The starting design was an antibody Fv modelled against a transcriptional regulator from Moraxella, or possibly one domain of it.

Target: MSQRKAIFDYLMTGQTLDNQKAYKLFNMFCLPQRVSDLRLIYGIPVQSCLINLPNGKRFSSYWLERDYIAKVKAGEIESVWGANLATP

Starting design: VH: EVQLVESGGGLVQPGGSLRLSCAASGFTFSIIIMNWVRQAPGKGLEWVANIYVDDDDKYYVDSVRGRFTISRDNAKNSLYLQMNSLRAEDTAVYYCARNFRYKGHPQLRFFDYWGQGTLVTVSS VL: DIQMTQSPSTLSASVGDRVTITCRASQSISNFLAWYQQKPRKAPKLLIYKASNLQSGVPSRFSGSGSGTEFTLTISSLQPDDFATYYCQQHRSLPLTFGGGTKVEIK

Modelled complex:
């Protein structure tokens, strides 16, 4: 399973993802580049916003809109992966 | 003009190996999901494998998993299928096909351009 | 895996006839169905995608309908160029699967 697919599957649960979660869940260090890949190569409408913490730190949070997720699950929008085969 | 040209087919004995190539031109190969589809003589179409924009994400039909390896070289605009442990039932014309992509839209899992195919014959 | 069943396997028709080919899926595929035309010794040619969308350059006598598990391809007035084998293909999930084909022959 690719990192791009792992991120997509996670976002399809309706949960948000950030660099800390991506590291903990997937041992992943390059979340912004993988989100860019999803947007530009696969046309997946990943949303983002910048979160500012009181300590001056900033991070991006990423998600898919509930409407998008519902449409993919209902079959109104085709997912590039769909139901997967077993791993190679 | 989009073109896909397969090569590398031939006659091989059971248990043997072949490597198929597909040369792509007329589109941005490096961003398109690519596929192999086969058709046994006088039979229907069977999807065999696909590969996403790099080698990290590739999928196979069960009958070839572990024996076939799909790969790509984006610098050469080329798609490959390494076929090992060939069986008589792998005898087919093998087509290179690309996923449909309309500008500004996600890629979809049907094929708007196909090559002319290359014949693989597995026979004693 | 989603199995696709086409009927009939072979169809005899005359120029000008209205031709209907049926495709059934073993489970719902929504509208994620494509239709292809294939002539002898040629690669398949895309006709229809998402059940009813006509591919660019395909004559308007071709149309598709259906959703869920049952789909049809219709040729409103058969032309000499339309004698070929037709395949449906679901594009909802991997593995991508095709129907067994329908050969349209001259009567």
């Amino acid at each position: 399973m690719s990192q791009r697919k792992a991120i997509f599957d996670y976002l399809m649960t309706g949960q948000t993802l950030d660099n800390q979660k991506a590291y903990k869940l997937f041992n992943m260090f390059c979340l912004p580049q993988r989100v860019s890949d999803l947007r530009l190569i696969y046309g997946i409408p990943v949303q983002s916003c910048l979160i500012n913490l009181p300590n001056g730190k900033r991070f991006s949070s990423y998600w898919l809109e509930r409407d998008y997720i519902a449409k993919v699950k209902a079959g109104e929008i085709e997912s590039v992966w769909g139901a997967n085969l077993a791993t190679p | 003009e989009v073109q896909l040209v397969e090569s590398g087919g031939g006659l091989v004995q059971p248990g043997g190996s072949l490597r198929l190539s597909c040369a792509a031109s007329g589109f941005t190969f490096s961003i398109i999901i690519m596929n192999w589809v086969r058709q046994a003589p006088g039979k229907g179409l069977e999807w065999v494998a696909n590969i996403y924009v790099d080698d990290d994400d590739k999928y196979y039909v069960d009958s070839v998993r572990g024996r076939f390896t799909i790969s790509r070289d984006n610098a050469k605009n080329s798609l490959y299928l390494q076929m090992n442990s060939l069986r008589a039932e792998d005898t087919a014309v093998y087509y290179c096909a690309r996923n449909f992509r309309y500008k500004g839209h996600p890629q979809l899992r049907f094929f708007d351009y196909w090559g002319q195919g290359t014949l693989v014959t597995v026979s004693s | 895996d989603i199995q696709m069943t086409q009927s009939p396997s072979t169809l005899s028709a005359s120029v000008g006839d209205r031709v209907t080919i049926t495709c059934r899926a073993s489970q719902s595929i929504s509208n994620f169905l494509a239709w292809y035309q294939q002539k002898p010794r040629k690669a398949p040619k895309l006709l229809i995608y998402k059940a009813s969308n006509l591919q660019s350059g395909v004559p308007s006598r071709f149309s598709g309908s259906g959703s869920g598990t049952e789909f049809t391809l219709t040729i409103s007035s058969l032309q000499p160029d339309d004698f070929a084998t037709y395949y449906c293909q679901q594009h909802r999930s991997l593995p991508l699967t095709f129907g067994g084909g329908t050969k349209v022959e001259i009567k």

Every structure here was computed, and each effect on binding comes from calculation rather than experiment. Binder residues carry H: or L: for the heavy or light chain, target residues have no prefix, and numbering is sequential along each chain rather than by an antibody scheme.

The heavy chain sat against the target's helical L40–Y42 segment, its loop residues V80 and W81, and S2 and R4 near its N-terminus. H:R109, L:F32 and L:H91 gathered around E78, while CDR-L3 reached A83 and L85. Each design below was made from the best one so far, the template, and compared with it.

The first design combined H:R101I and H:R109Y. H:R101 had hydrogen-bonded to the L40 and I41 backbone, while H:R109 held E78 through a salt bridge and a backbone hydrogen bond. Following these replacements, the binder was predicted to bind less tightly. No reliable pose emerged, perhaps because neither new side chain could supply arginine's charged hydrogen-bond donors.

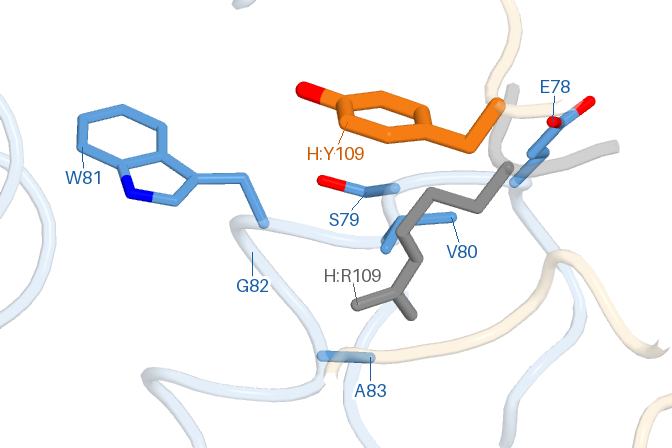
H:R109Y beside target residues E78–A83, with the old side chain gray, the new one orange and the target's residues blue. Throughout, dashed lines are the polar contacts of just the one model drawn; the discussion ignores those that don't recur across predictions.

H:Y52I and H:P106R changed a tyrosine that lay against Y42, V80 and W81, bonding to the V80 backbone, and a proline resting on G43. The computed verdict was weaker binding. The placement was again uncertain. Isoleucine, which branches close to the backbone, may have fitted poorly, but the two effects could not be separated.

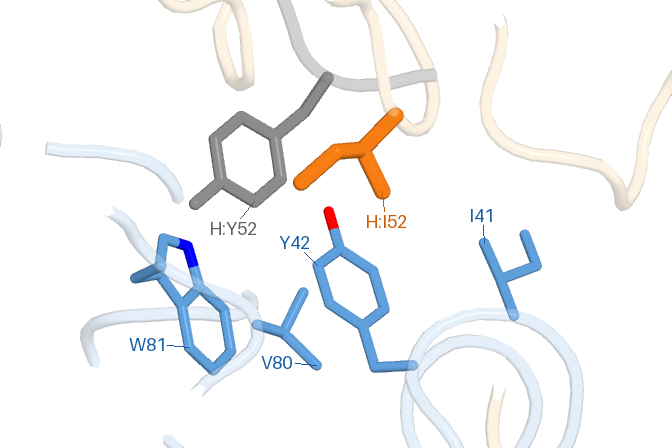
H:Y52I with I41, Y42, V80 and W81.

H:Y52L and H:R109K revisited the tyrosine against Y42, V80 and W81 and the arginine paired with E78. When they were introduced, predicted binding improved greatly, and this design became the template. H:L52 kept all three packing partners without the hydrogen bond, suggesting that nonpolar fit sufficed there. H:K109 lay along E78, kept the backbone bond to it and added a bond to the S79 backbone. Either replacement might have driven the gain.

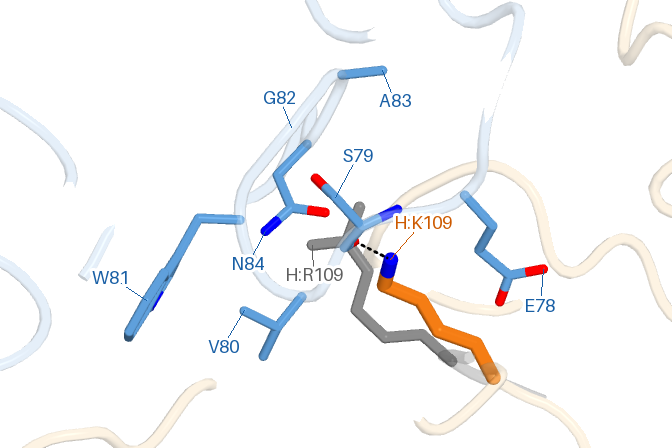
H:R109K along the E78–N84 stretch.

Next came L:F32H and L:S93G. In the new template, L:F32 packed against E76, I77 and E78, while L:S93 only grazed A83–L85. This binder was expected to bind less tightly. The histidine traded the packing for a hydrogen bond to the G75 backbone, and H:D54 lost its packing against S2 and R4. Glycine may also have made CDR-L3 too flexible.

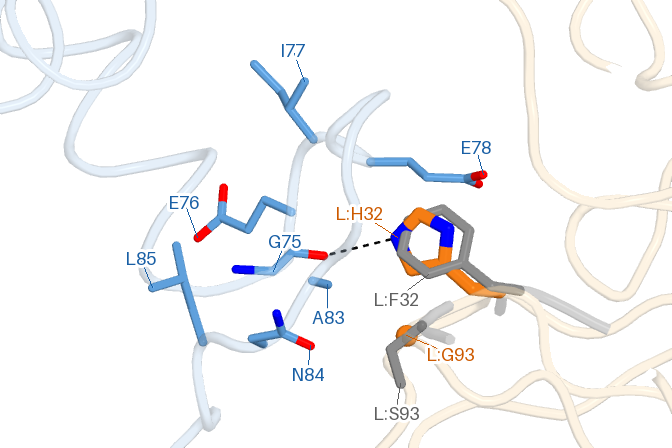
L:F32H and L:S93G with G75–E78 and A83–L85.

H:P106R was then paired with L:S30F, changing the proline on G43 and a serine that now lacked any steady contact. The binding prediction was about unchanged. The pose shifted, with L:F30 settling on G75 and H:R106 only brushing Y42, G43, I77 and E78. Both sites appeared to have room for larger residues without clearly rewarding them.

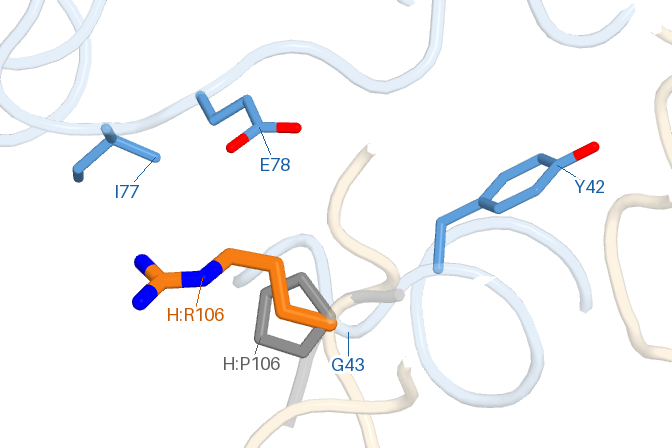
H:P106R near Y42, G43, I77 and E78.

L:S93G and L:L94Y altered the loosely contacting serine and a leucine that packed on N84 and made backbone-to-backbone bonds with L85 and A86. With both in place, modelled binding declined. L:Y94 instead lay on W81 and G82 and bonded to the V80 backbone, while L:G93 made no lasting contact. Both designs containing this glycine had lost ground, casting suspicion on it without isolating it.

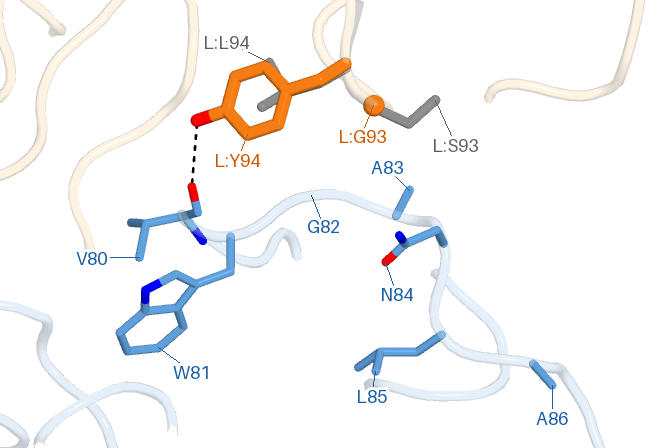
L:L94Y and L:S93G beside V80–A86.

Another design added H:L108F, at a leucine lying against E78, to the earlier pair H:P106R and L:S30F. It was predicted to bind about as tightly as the template. H:F108 still packed on E78, and L:F30 covered G75 and E76. Since the pair alone had also been neutral, the ring at H:108 seemed to offer little over leucine.

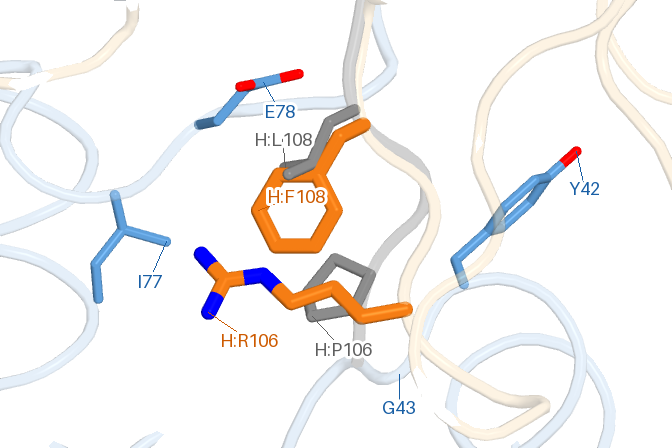
H:P106R and H:L108F with Y42, G43, I77 and E78.

L:R92Y and L:L94F replaced an arginine that skimmed A74, G75 and G82 and the leucine associated with N84–A86. The computed call was weakened binding. L:Y92 packed on A83 and L:F94 on W81 and G82, while H:L52 lost contact with V80. Phenylalanine gave up the backbone bonds to L85 and A86 and had no hydroxyl to form a substitute, one possible cause.

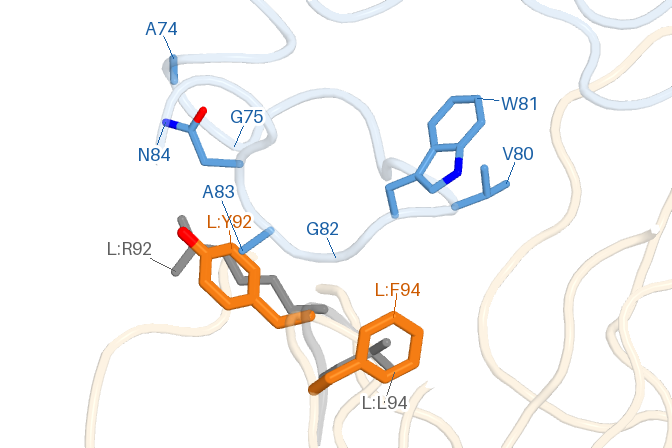
L:L94F and L:R92Y with A74, G75 and V80–N84.

H:I33M and H:L108R changed residues that packed on Y42 and E78, respectively. When they entered the template, predicted binding fell sharply. Yet H:M33 reached V80 as well as Y42, and H:R108 formed a salt bridge with E78. Elsewhere, H:I31 left I41 and H:V53 lost its backbone bond to Y42, so a disturbed fit along the helix may have outweighed the additions.

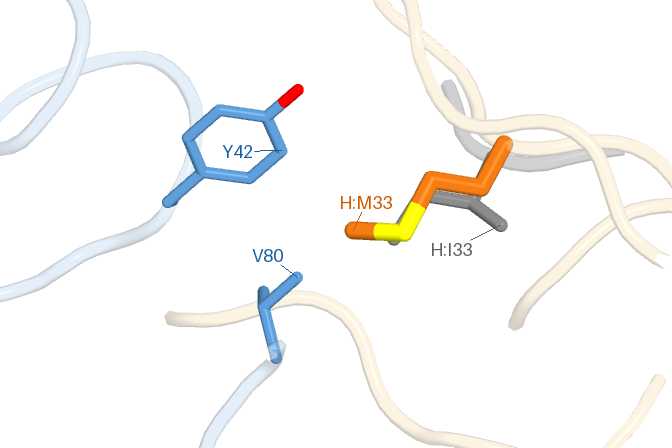
H:I33M against Y42 and V80.

H:L108F, L:S30F and L:L94Y were combined at the leucine on E78, the unengaged serine and the leucine beside N84. Following these replacements, expected binding was about the same. H:F108 stayed on E78, L:F30 met A74 and G75, and L:Y94 packed along V80–G82 with its bond to the V80 backbone. Lost contacts with I41 and G43 may have offset these gains.

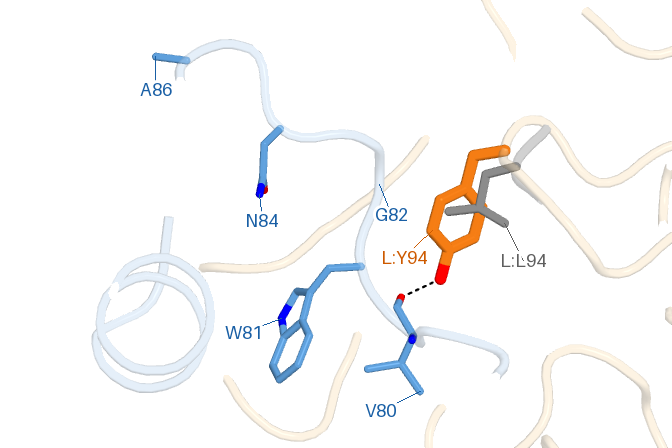
L:L94Y with V80, W81, G82, N84 and A86.

H:I33V, H:P106V and L:F32Y altered the residues on Y42, G43 and E76–E78, respectively. The prediction was for weaker binding. The shorter H:V33 scarcely reached Y42, while H:V106 kept G43. L:Y32 packed on E76 and bonded to its backbone but left I77 and E78. Thinner coverage of Y42 and E78 was a plausible cost.

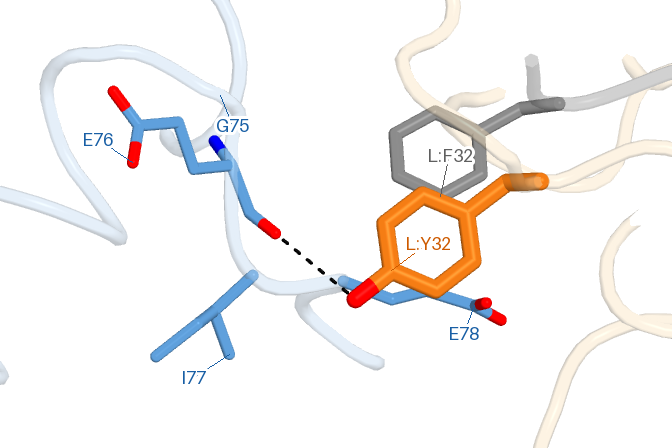
L:F32Y beside G75–E78.

H:L52F, H:D56M and H:P106Q replaced the leucine against Y42, V80 and W81, an aspartate glancing off M1 and S2, and the proline on G43. With these introduced, modelled binding held roughly steady. H:F52 kept the same partners, H:M56 hardly touched S2, and H:Q106 bonded to the E78 backbone. Position H:52 apparently accepted a nonpolar ring as well as leucine.

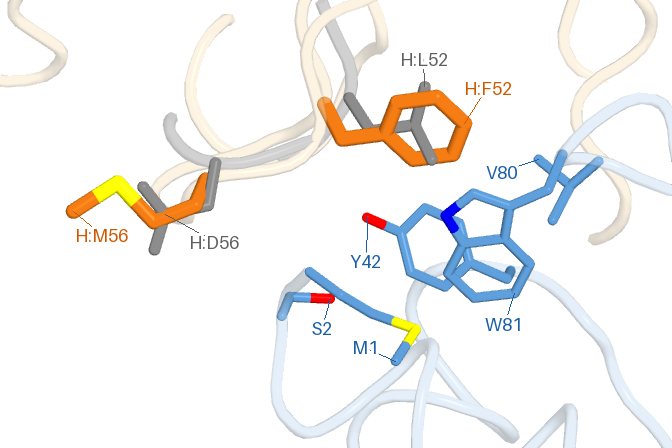
H:L52F and H:D56M with M1, S2, Y42, V80 and W81.

H:P106R, L:F32H and L:L94Y were brought together at the positions contacting G43, E76–E78 and N84–A86. This binder was predicted to bind more tightly and became the template. H:R106 packed on G43, L:H32 on E78, and L:Y94 on V80–G82, again bonding to the V80 backbone. H:I33, H:D57 and H:Y59 also gained contacts with V80, W81 and G82, respectively. Each replacement had appeared in neutral or weaker designs, so the benefit probably depended on the combination.

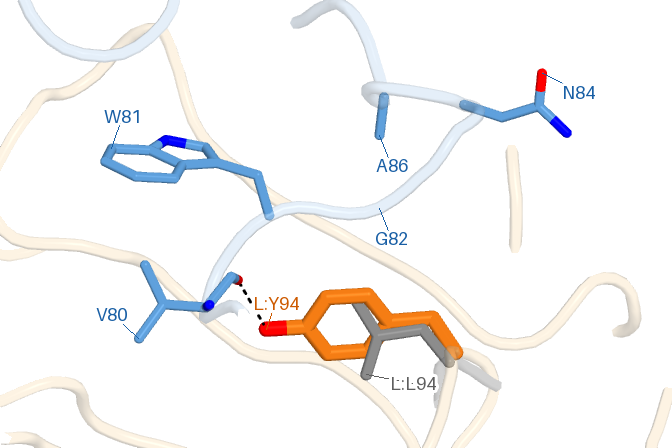
L:L94Y with target residues V80–G82, N84 and A86.

H:R101K and L:Y94F made conservative changes to the arginine bonded to the L40 backbone and the tyrosine bonded to the V80 backbone. The computed verdict was a loss of binding strength. H:K101 merely brushed L40 and I41, and L:F94 kept W81 and G82 but lost V80. Both hydrogen bonds vanished, suggesting that preserving a charge and a ring was not enough.

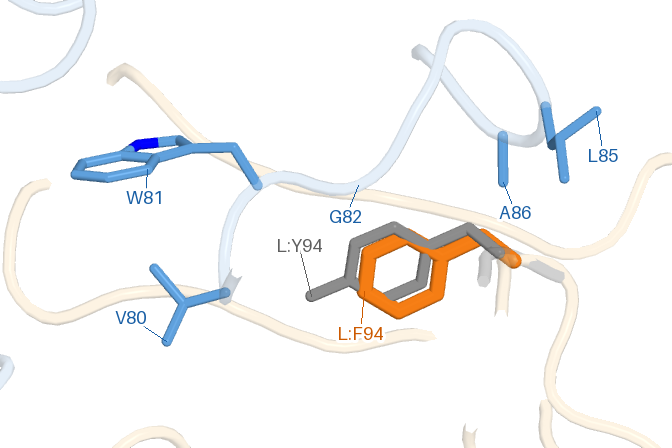
L:Y94F with V80–G82, L85 and A86.

The next design carried H:D57T, H:Y59N and H:K109G. H:D57 had hydrogen-bonded to S2 and W81, H:Y59 had covered W81 and G82, and H:K109 had engaged S79 and, by now, formed a salt bridge with E78. When these were replaced, predicted binding dropped steeply. The complex could not be modelled with confidence, plausibly because several anchors were removed together.

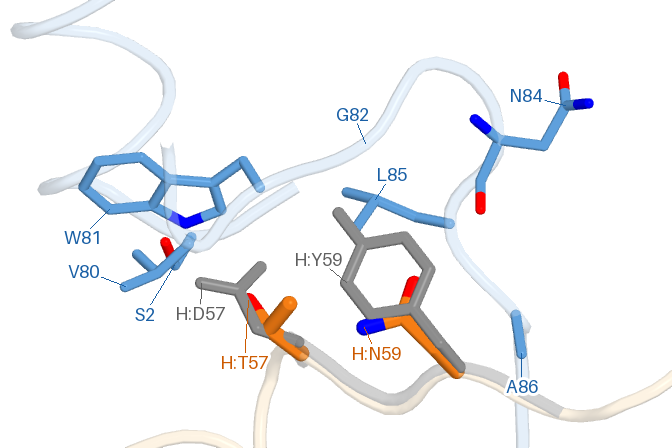
H:Y59N and H:D57T laid onto the template's pose, near S2, V80–G82 and N84–A86.

H:I31E and L:S30I changed an isoleucine packed on I41 and a serine only just touching G75. Following these replacements, the binder was expected to bind more tightly, and it became the template. L:I30 packed on G75, whereas H:E31 made little contact with I41. Isoleucine may have suited the exposed glycine, but phenylalanine had covered it without an overall gain, so the contacts did not fully explain the result.

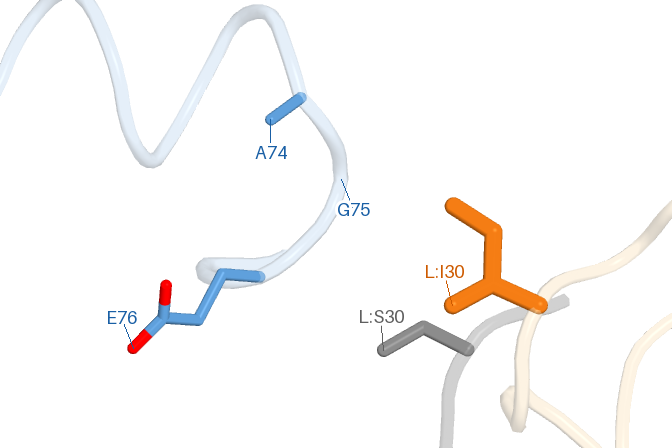
L:S30I beside A74, G75 and E76.

H:D54V and L:Y94K replaced the aspartate salt-bridged to R4 and the tyrosine that lay on W81 and G82 and bonded to the V80 backbone. The computed call was much weaker binding. No dependable pose was found. Valine could not pair with R4, and lysine put a flexible, charged chain where a ring had rested, so either could have contributed.

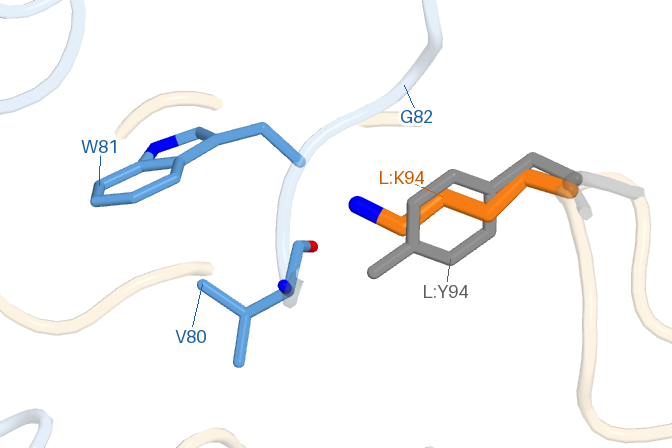
L:Y94K laid onto the template's pose, next to V80, W81 and G82.

The best design overall carried H:I31E, H:Y52L, H:P106R, H:R109K, L:S30I, L:F32H and L:L94Y. It was predicted to bind far more tightly than the starting design, with a confidently modelled interface.

Best design: VH: EVQLVESGGGLVQPGGSLRLSCAASGFTFSEIIMNWVRQAPGKGLEWVANILVDDDDKYYVDSVRGRFTISRDNAKNSLYLQMNSLRAEDTAVYYCARNFRYKGHRQLKFFDYWGQGTLVTVSS VL: DIQMTQSPSTLSASVGDRVTITCRASQSIINHLAWYQQKPRKAPKLLIYKASNLQSGVPSRFSGSGSGTEFTLTISSLQPDDFATYYCQQHRSYPLTFGGGTKVEIK

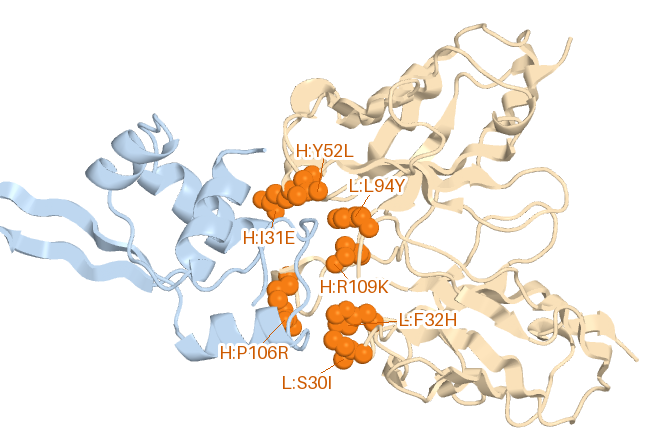
The whole final complex, with the target pale blue, the binder pale orange and side chains that differ from the start as orange spheres.

Because replacements always came in groups, the preferences at single positions remained inferences. The predictions favored a binder that gripped the E78–G82 loop, with lysine at H:109 engaging E78 and S79, and H:L108, L:H32 and L:H91 surrounding E78. Tyrosine at L:94 offered both a ring for W81 and G82 and a hydrogen bond to the V80 backbone. Around I41, Y42, V80 and W81, they favored nonpolar side chains: isoleucine at H:33, valine at H:53, and leucine or possibly phenylalanine at H:52. The polar anchors worth keeping were H:R101 for the L40 and I41 backbone, H:D54 for R4, and H:D57 for S2 and W81. H:106 and L:30 were more permissive, ending with arginine on G43 and I77 and isoleucine on G75.

The predictions argued against stripping those anchors or the charge at H:109, resizing H:I33, and placing isoleucine at H:52, glycine at L:93, or phenylalanine or lysine at L:94. They also gave no reason to add a salt bridge to E78 at the expense of the fit against I41 and Y42.